A glycine set between two serines, with no side chain to shield its backbone, is the most distinctive residue of this site on an SH3b domain-containing protein from Enterococcus. The binder is a nanobody. All structures and binding outcomes here are computed, not measured.

Target sequence: MSKTNTPSRPLLKGENLPNKGTYKFTVATNVRTKPGLGHSVVAVYHSGDTITYIGKVIADGYVWLKYISGSGKVRYVAVV

Starting nanobody: EVQLVESGGGLVQPGGSLTLSCAASGFSLRNLGAAWYRQAPGKKRELVAGITSDGEAYYMDSVKGRFTISRDNAKNSVYLQMNSLRAEDTAVYYCATSYDRGDHEFDVWGQGTLVTVSS

Computed backbone of the complex, before any changes:
Amino acid sequence: MSKTNTPSRPLLKGENLPNKGTYKFTVATNVRTKPGLGHSVVAVYHSGDTITYIGKVIADGYVWLKYISGSGKVRYVAVV
Amino acid sequence: EVQLVESGGGLVQPGGSLTLSCAASGFSLRNLGAAWYRQAPGKKRELVAGITSDGEAYYMDSVKGRFTISRDNAKNSVYLQMNSLRAEDTAVYYCATSYDRGDHEFDVWGQGTLVTVSS
Repeated sequence: MSKTNTPSRPLLKGENLPNKGTYKFTVATNVRTKPGLGHSVVAVYHSGDTITYIGKVIADGYVWLKYISGSGKVRYVAVV
Repeated sequence: EVQLVESGGGLVQPGGSLTLSCAASGFSLRNLGAAWYRQAPGKKRELVAGITSDGEAYYMDSVKGRFTISRDNAKNSVYLQMNSLRAEDTAVYYCATSYDRGDHEFDVWGQGTLVTVSS
């Protein structure tokens, strides 16, 4: 990246995704309450499911997509 | 019996304003989130704006600064104030929620209300 980095590092999967948009799952993916592997899993999406996400964050070596569930809760999924 | 009903659509000139309403019946929107989607002819339905169960609003970039989502739990309703309307805002607008405690997609949808932005 441009901040203090040497010329390049491998991009994380999903780092090039837009900051908001639609994402289609390609594998079963845990839904978590916060970005990071240590946070509670509350649901699972399956391959072929989609979400509309409204943000991205990096944690624990993954890009996490932030979305709002149908019941109005903030949720996170890792791009894998 | 469980329903969302949208209203307030119509014909408006570019730069004009409309307020859409979404009334829930057969269940309470209290402690639920809600969202507005739109579908233009020949296009996929897309998220426009949403509001969390605790009242925090979020917007897609195409409408941010022009649209305002709000809720009135006493009237069991959600609203979309649309200002500075453009031709590309022409679509059928749907409101949506889920009344289970699910963490997935919305599962209660309204019938839609048509907004046409045309000179």

Numbering runs sequentially along each chain, not by an antibody scheme. Each variant is made from the template, the best design so far. The starting nanobody has no reliable modelled placement on the target.

## Variant 1: E105Q

A colleague thinks E105Q, in the binder's CDR3, weakens binding. Is that so?

Result: Yes, predicted binding is weaker. Neither design docks convincingly, so contacts cannot explain the loss.

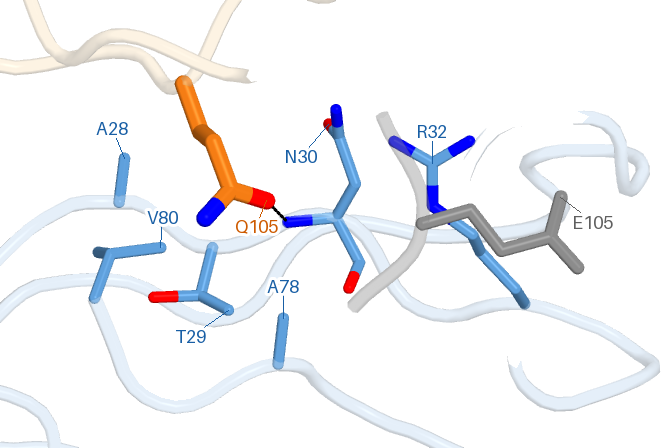
E105Q, with the old binder overlaid on the new pose, the old side chain gray, the new one orange, and target residues including T29, N30 and R32 blue. The close-ups each come from a single predicted structure, whose polar contacts are dashed; some don't hold up in repeat predictions, and the text doesn't count them.

## Variant 2: D100P

What would you expect from D100P in CDR3?

Result: Expect weaker binding. Proline removes a charge and restricts the backbone, but with neither design reliably placed, the cause is unknown.

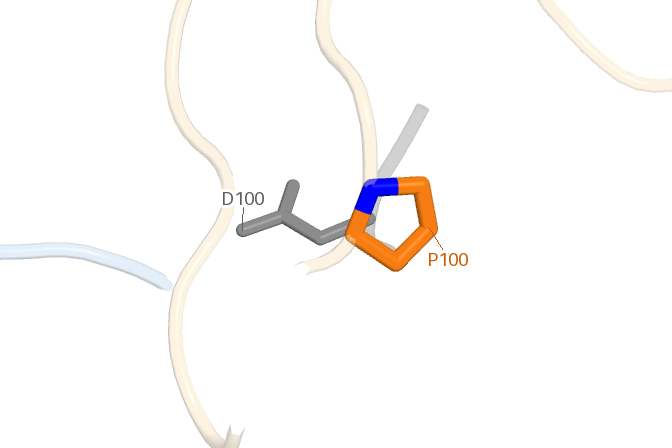
D100P, with the old binder overlaid on the new pose and no target residue near enough to draw.

## Variant 3: H104K

Is the CDR3 mutation H104K going to make binding worse?

Result: No, predicted binding is far better, and a credible pose emerges. K104 lies against target A43 and Y45, hydrogen-bonds to the backbone of V44, and pairs its own backbone with that of G70. Lysine's long, flexible chain plausibly covers this surface while reaching a carbonyl that histidine cannot. This variant becomes the template.

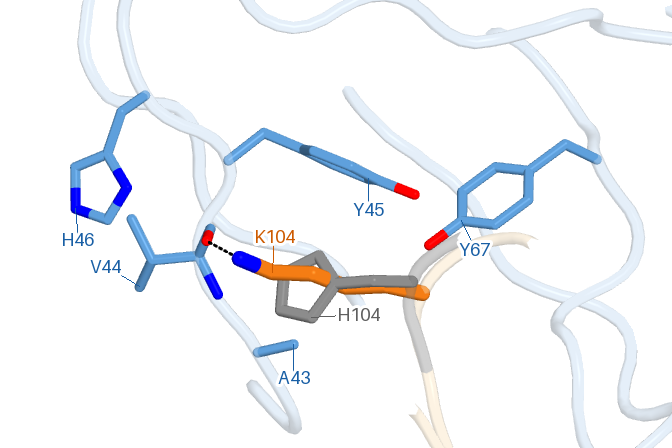
H104K beside target A43, V44 and Y45.

## Variant 4: E105Q

With K104 in place, should you expect E105Q to boost binding?

Result: No, expect a steep decline. Binder E105 rests on target I51 and hydrogen-bonds to the backbone of target T52, while its own backbone bonds to Y45. Glutamine could in principle do the same, so these contacts do not explain why the pose becomes unreliable.

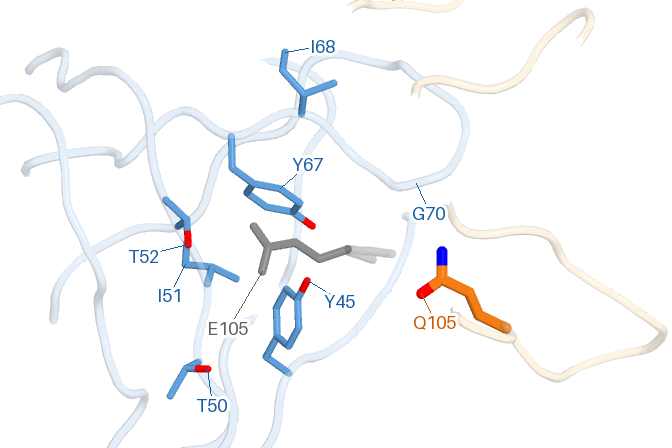
E105Q overlaid on the earlier pose, near target Y45, I51 and T52.

## Variant 5: N31H and G33Y

Do N31H and G33Y, both in CDR1, make a weaker or stronger partner?

Result: Much weaker, the prediction suggests, with no dependable pose. In the template, N31 grazes target S71, and G33 shares a backbone hydrogen bond with target G70. A tyrosine may crowd that close approach, though neither mutation is tested alone.

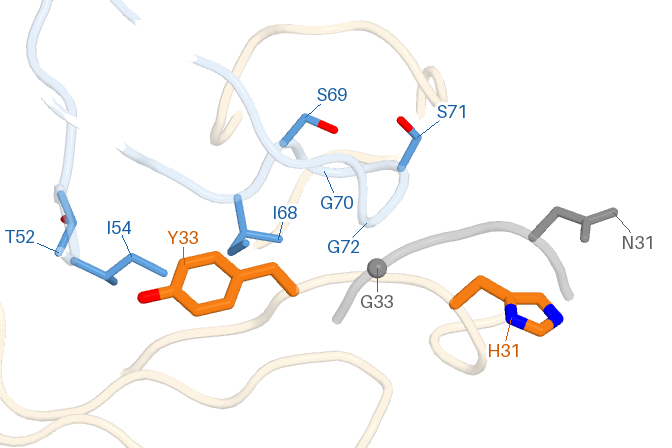
G33Y and N31H near target I68, G70 and S71.

## Variant 6: G33P and Y58Q

Your colleague suspects that G33P in CDR1 with Y58Q in CDR2 binds more poorly than the template. Do you agree?

Result: Yes, far more poorly in the model, which no longer settles on a pose. Proline lacks the amide hydrogen that binder G33 may donate to target G70, and glutamine removes a ring lying against target I54 and I68. Either could be responsible.

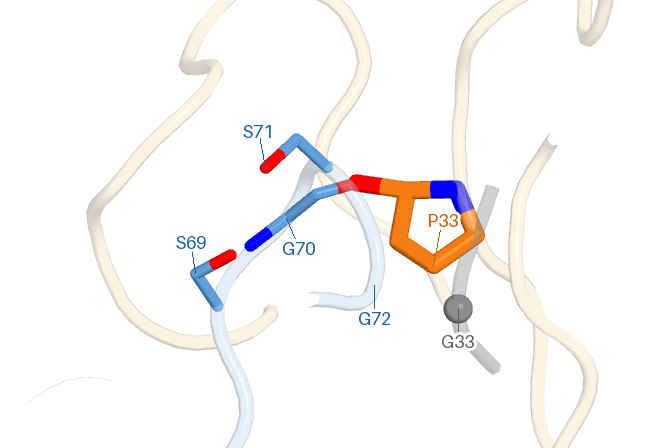
G33P beside target S69, G70, S71 and G72.

## Variant 7: N31T and G33Q

What should happen if CDR1 receives N31T and G33Q?

Result: Expect much weaker binding. The pose holding binder G33 against target G70 is lost again. All three replacements of G33 fit a need for glycine at a tight spot, but each comes with a second mutation, so this remains an inference.

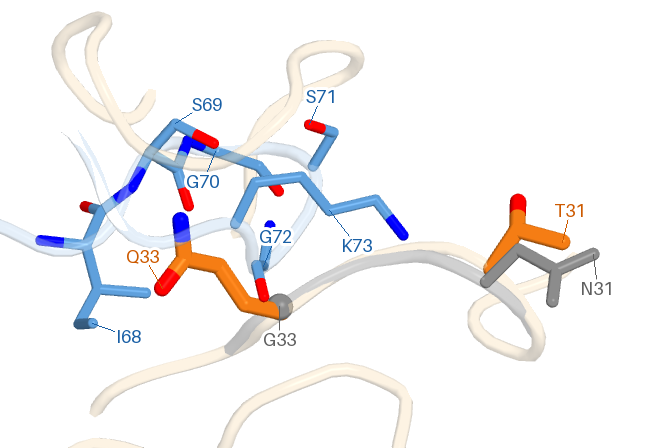
G33Q and N31T overlaid on the earlier pose, near target G70, S71 and G72.

## Variant 8: L32N

Will L32N in CDR1 bind the target worse?

Result: Yes, far worse by prediction, with no trustworthy placement. Binder L32 only brushes target G70, S71 and G72, so its hydrophobic side chain may matter more for supporting the binder's own loops.

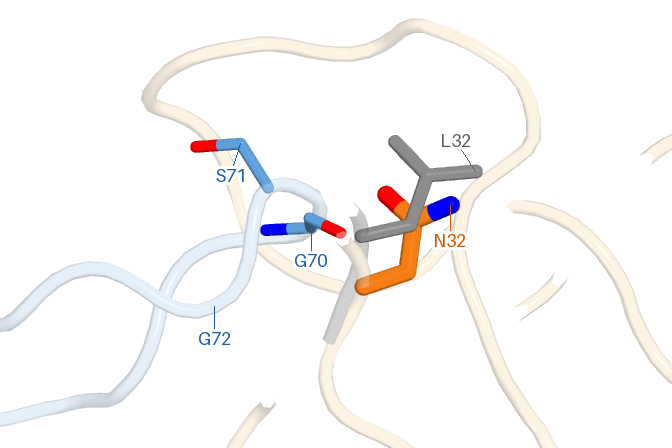
L32N near target G70, S71 and G72.

## Variant 9: T52V

Is a boost likely from T52V in the binder's CDR2?

Result: No, expect a large drop. Binder T52 sits against target I68 and G72, and with valine the docking becomes uncertain. The two side chains are similar in shape, which suggests a role for the hydroxyl, although no hydrogen bond to the target accounts for it.

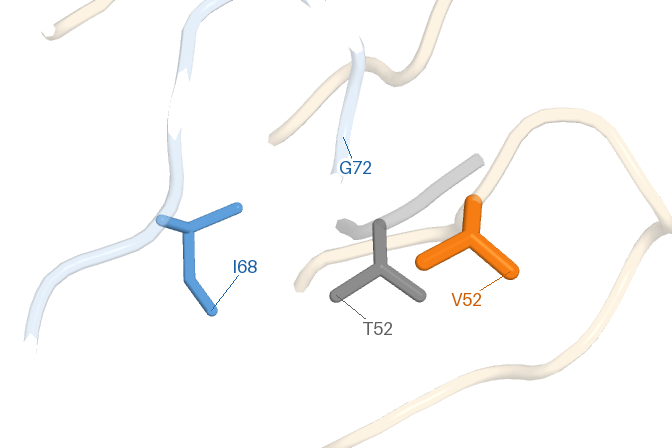
Binder T52V beside target I68 and G72.

## Variant 10: E105W

Is the CDR3 variant E105W a weaker or stronger partner?

Result: Much weaker, as modelled. Glutamate's contacts with target Y45, I51 and T52 give way to an undefined pose. The bulky indole probably fits poorly where a slender polar chain reaches the target's backbone.

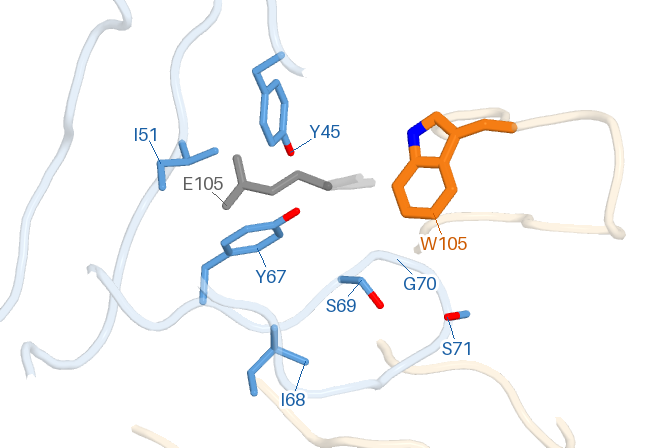
E105W overlaid on the earlier pose, near target Y45, I51 and Y67.

## Variant 11: G102T

A colleague expects G102T in CDR3 to weaken binding. Does it?

Result: No, predicted binding is stronger. The backbone of binder G102 bonds to target S69 and S71, whereas that of T102 pairs with the backbones of both G70 and S71. Binder Y58, R101 and F106 also gain packing against target V74, S71 and I68, respectively. Threonine may steady CDR3 in a shape that suits this loop. The template now carries H104K and G102T.

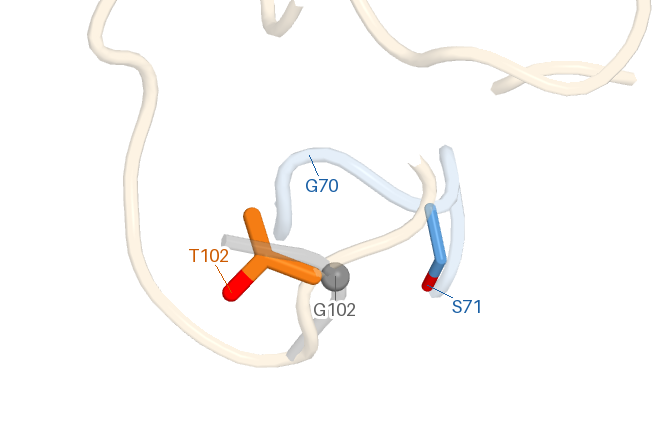
G102T beside target G70 and S71.

## Variant 12: N31S and D103L

What would you expect from N31S in CDR1 together with D103L in CDR3?

Result: Expect far weaker binding and no clear pose. Binder N31 only skims target G70 and S71, but D103 touches target V42, bonds through its backbone to Y67 and forms a salt bridge with R75. Losing that charge pair is the likelier cause, though the mutations are not separated.

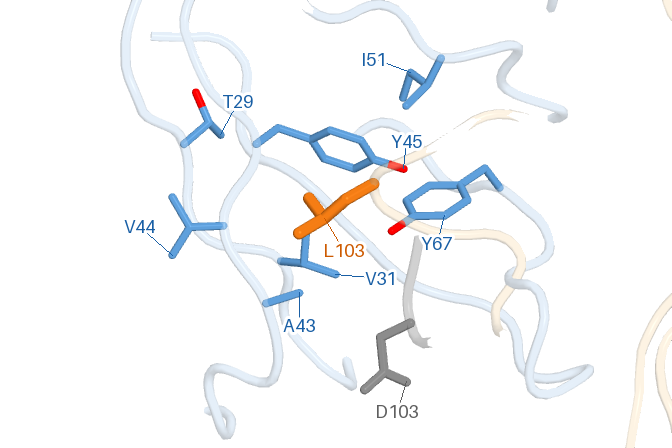
D103L overlaid on the earlier pose, near target A43, V44, Y45 and Y67.

## Variant 13: Y99S

Is Y99S in CDR3 going to bind worse?

Result: No, about equally in the prediction. Neither side chain keeps a lasting contact with the target, which probably explains the tolerance. Binder T102 gains a backbone hydrogen bond to target S71, while binder M60 loses contact with target K20. The template keeps Y99.

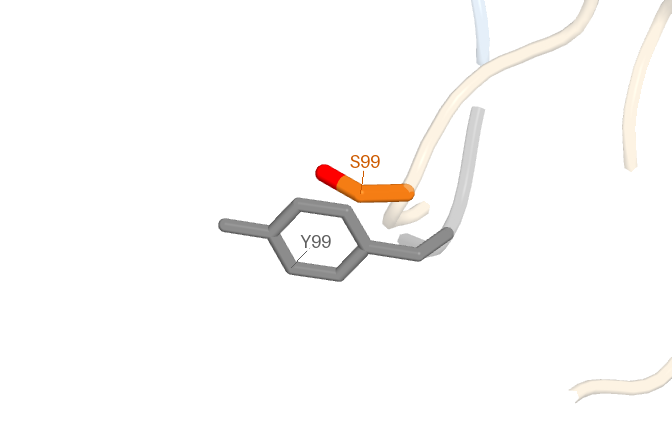
Y99S, with no target residue close enough to show.

## Variant 14: L32N

With T102 in the template, should you expect L32N to boost binding?

Result: No, expect a decline. This time the pose survives: asparagine grazes target G70, S71 and G72 as leucine does, and binder D103 even gains a hydrogen bond to S71. The contacts do not explain the loss, again hinting at a structural role for leucine.

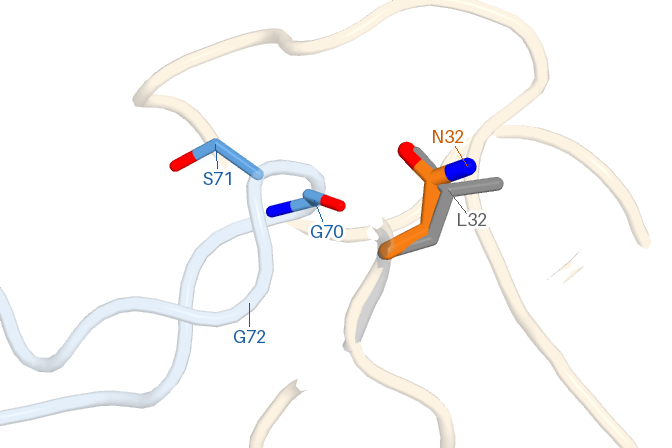
L32N beside target G70, S71 and G72.

## Variant 15: S98G

Does S98G in CDR3 make a weaker or stronger partner?

Result: Much weaker, according to the model. Binder S98 fits against target G70, which glycine hardly reaches. Binder R101 also loses its packing against target S71, and K104 against target A43, suggesting that added flexibility loosens the wider loop.

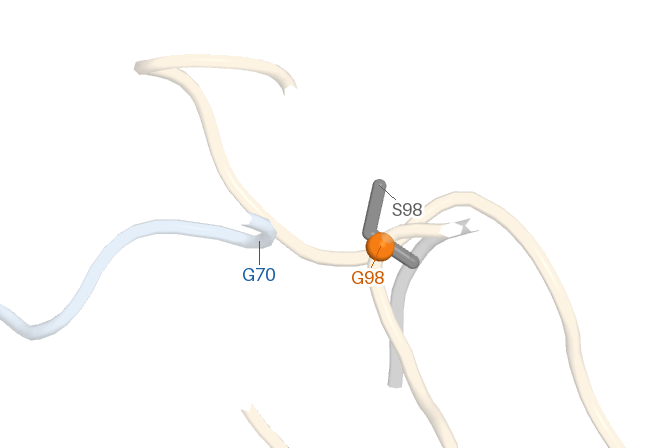
S98G beside target G70.

## Variant 16: D103T

Your colleague believes D103T in CDR3 binds more poorly than the template. Is that true?

Result: Yes, predicted binding is far poorer, and the placement becomes unreliable. Threonine is polar but cannot form a salt bridge with target R75. Together with the variant containing D103L, this points to a need for aspartate's charge.

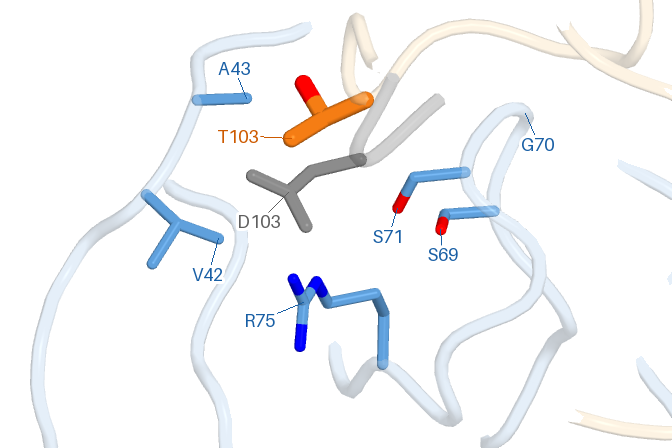
D103T near target V42, S69 and R75.

## Variant 17: Y58H and E105Q

What would you expect from Y58H in CDR2 combined with E105Q in CDR3?

Result: Expect stronger binding. H58 keeps tyrosine's packing against target I54 and I68 but loses V74. Q105 retains glutamate's contacts with target Y45, I51, T52 and Y67. The backbones of binder Y59 and T102 gain hydrogen bonds to target K20 and S71, respectively, while K104 loses contact with target A43. E105Q alone is unfavorable in earlier templates, so its effect may depend on H58 or T102, but neither new mutation can be credited separately. Both are carried forward.

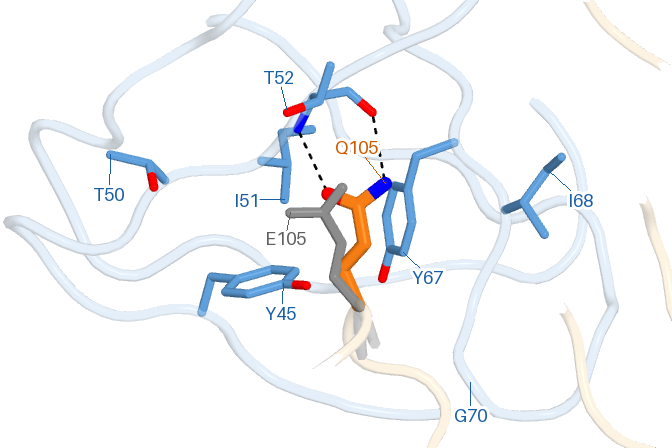
E105Q among target Y45, I51, T52 and Y67.

## What this target wants

The best design is variant 17, carrying Y58H, G102T, H104K and E105Q. It is predicted to bind far better than the start, with moderate confidence in its interface.

Final sequence: EVQLVESGGGLVQPGGSLTLSCAASGFSLRNLGAAWYRQAPGKKRELVAGITSDGEAHYMDSVKGRFTISRDNAKNSVYLQMNSLRAEDTAVYYCATSYDRTDKQFDVWGQGTLVTVSS

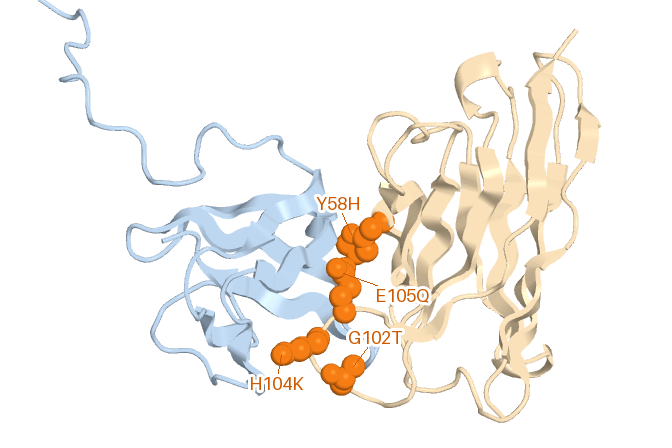
The final complex, with the target pale blue, the binder pale orange and side chains that differ from the start as orange spheres.

The predictions favor a binder that meets the target's G70, S71 and G72 backbone to backbone, through binder G33, S53, T102 and K104. CDR3 carries much of the interface, preferring serine at 98, threonine at 102, aspartate at 103 facing target R75, and lysine at 104 reaching the backbone of target V44. Position 105 suits glutamate or, in the final context, glutamine, while 99 tolerates serine.

Around this core, binder T52 and the rings of H58 and F106 cover target I68. Framework Y37 and L47 meet target T52, and binder D61 pairs with target K20, although no variant tests these framework residues.

The predictions argue against removing the charge at binder position 103, and against glycine at 98, tryptophan at 105, asparagine at 32 and valine at 52. They also favor keeping G33, though that evidence comes only from paired mutations.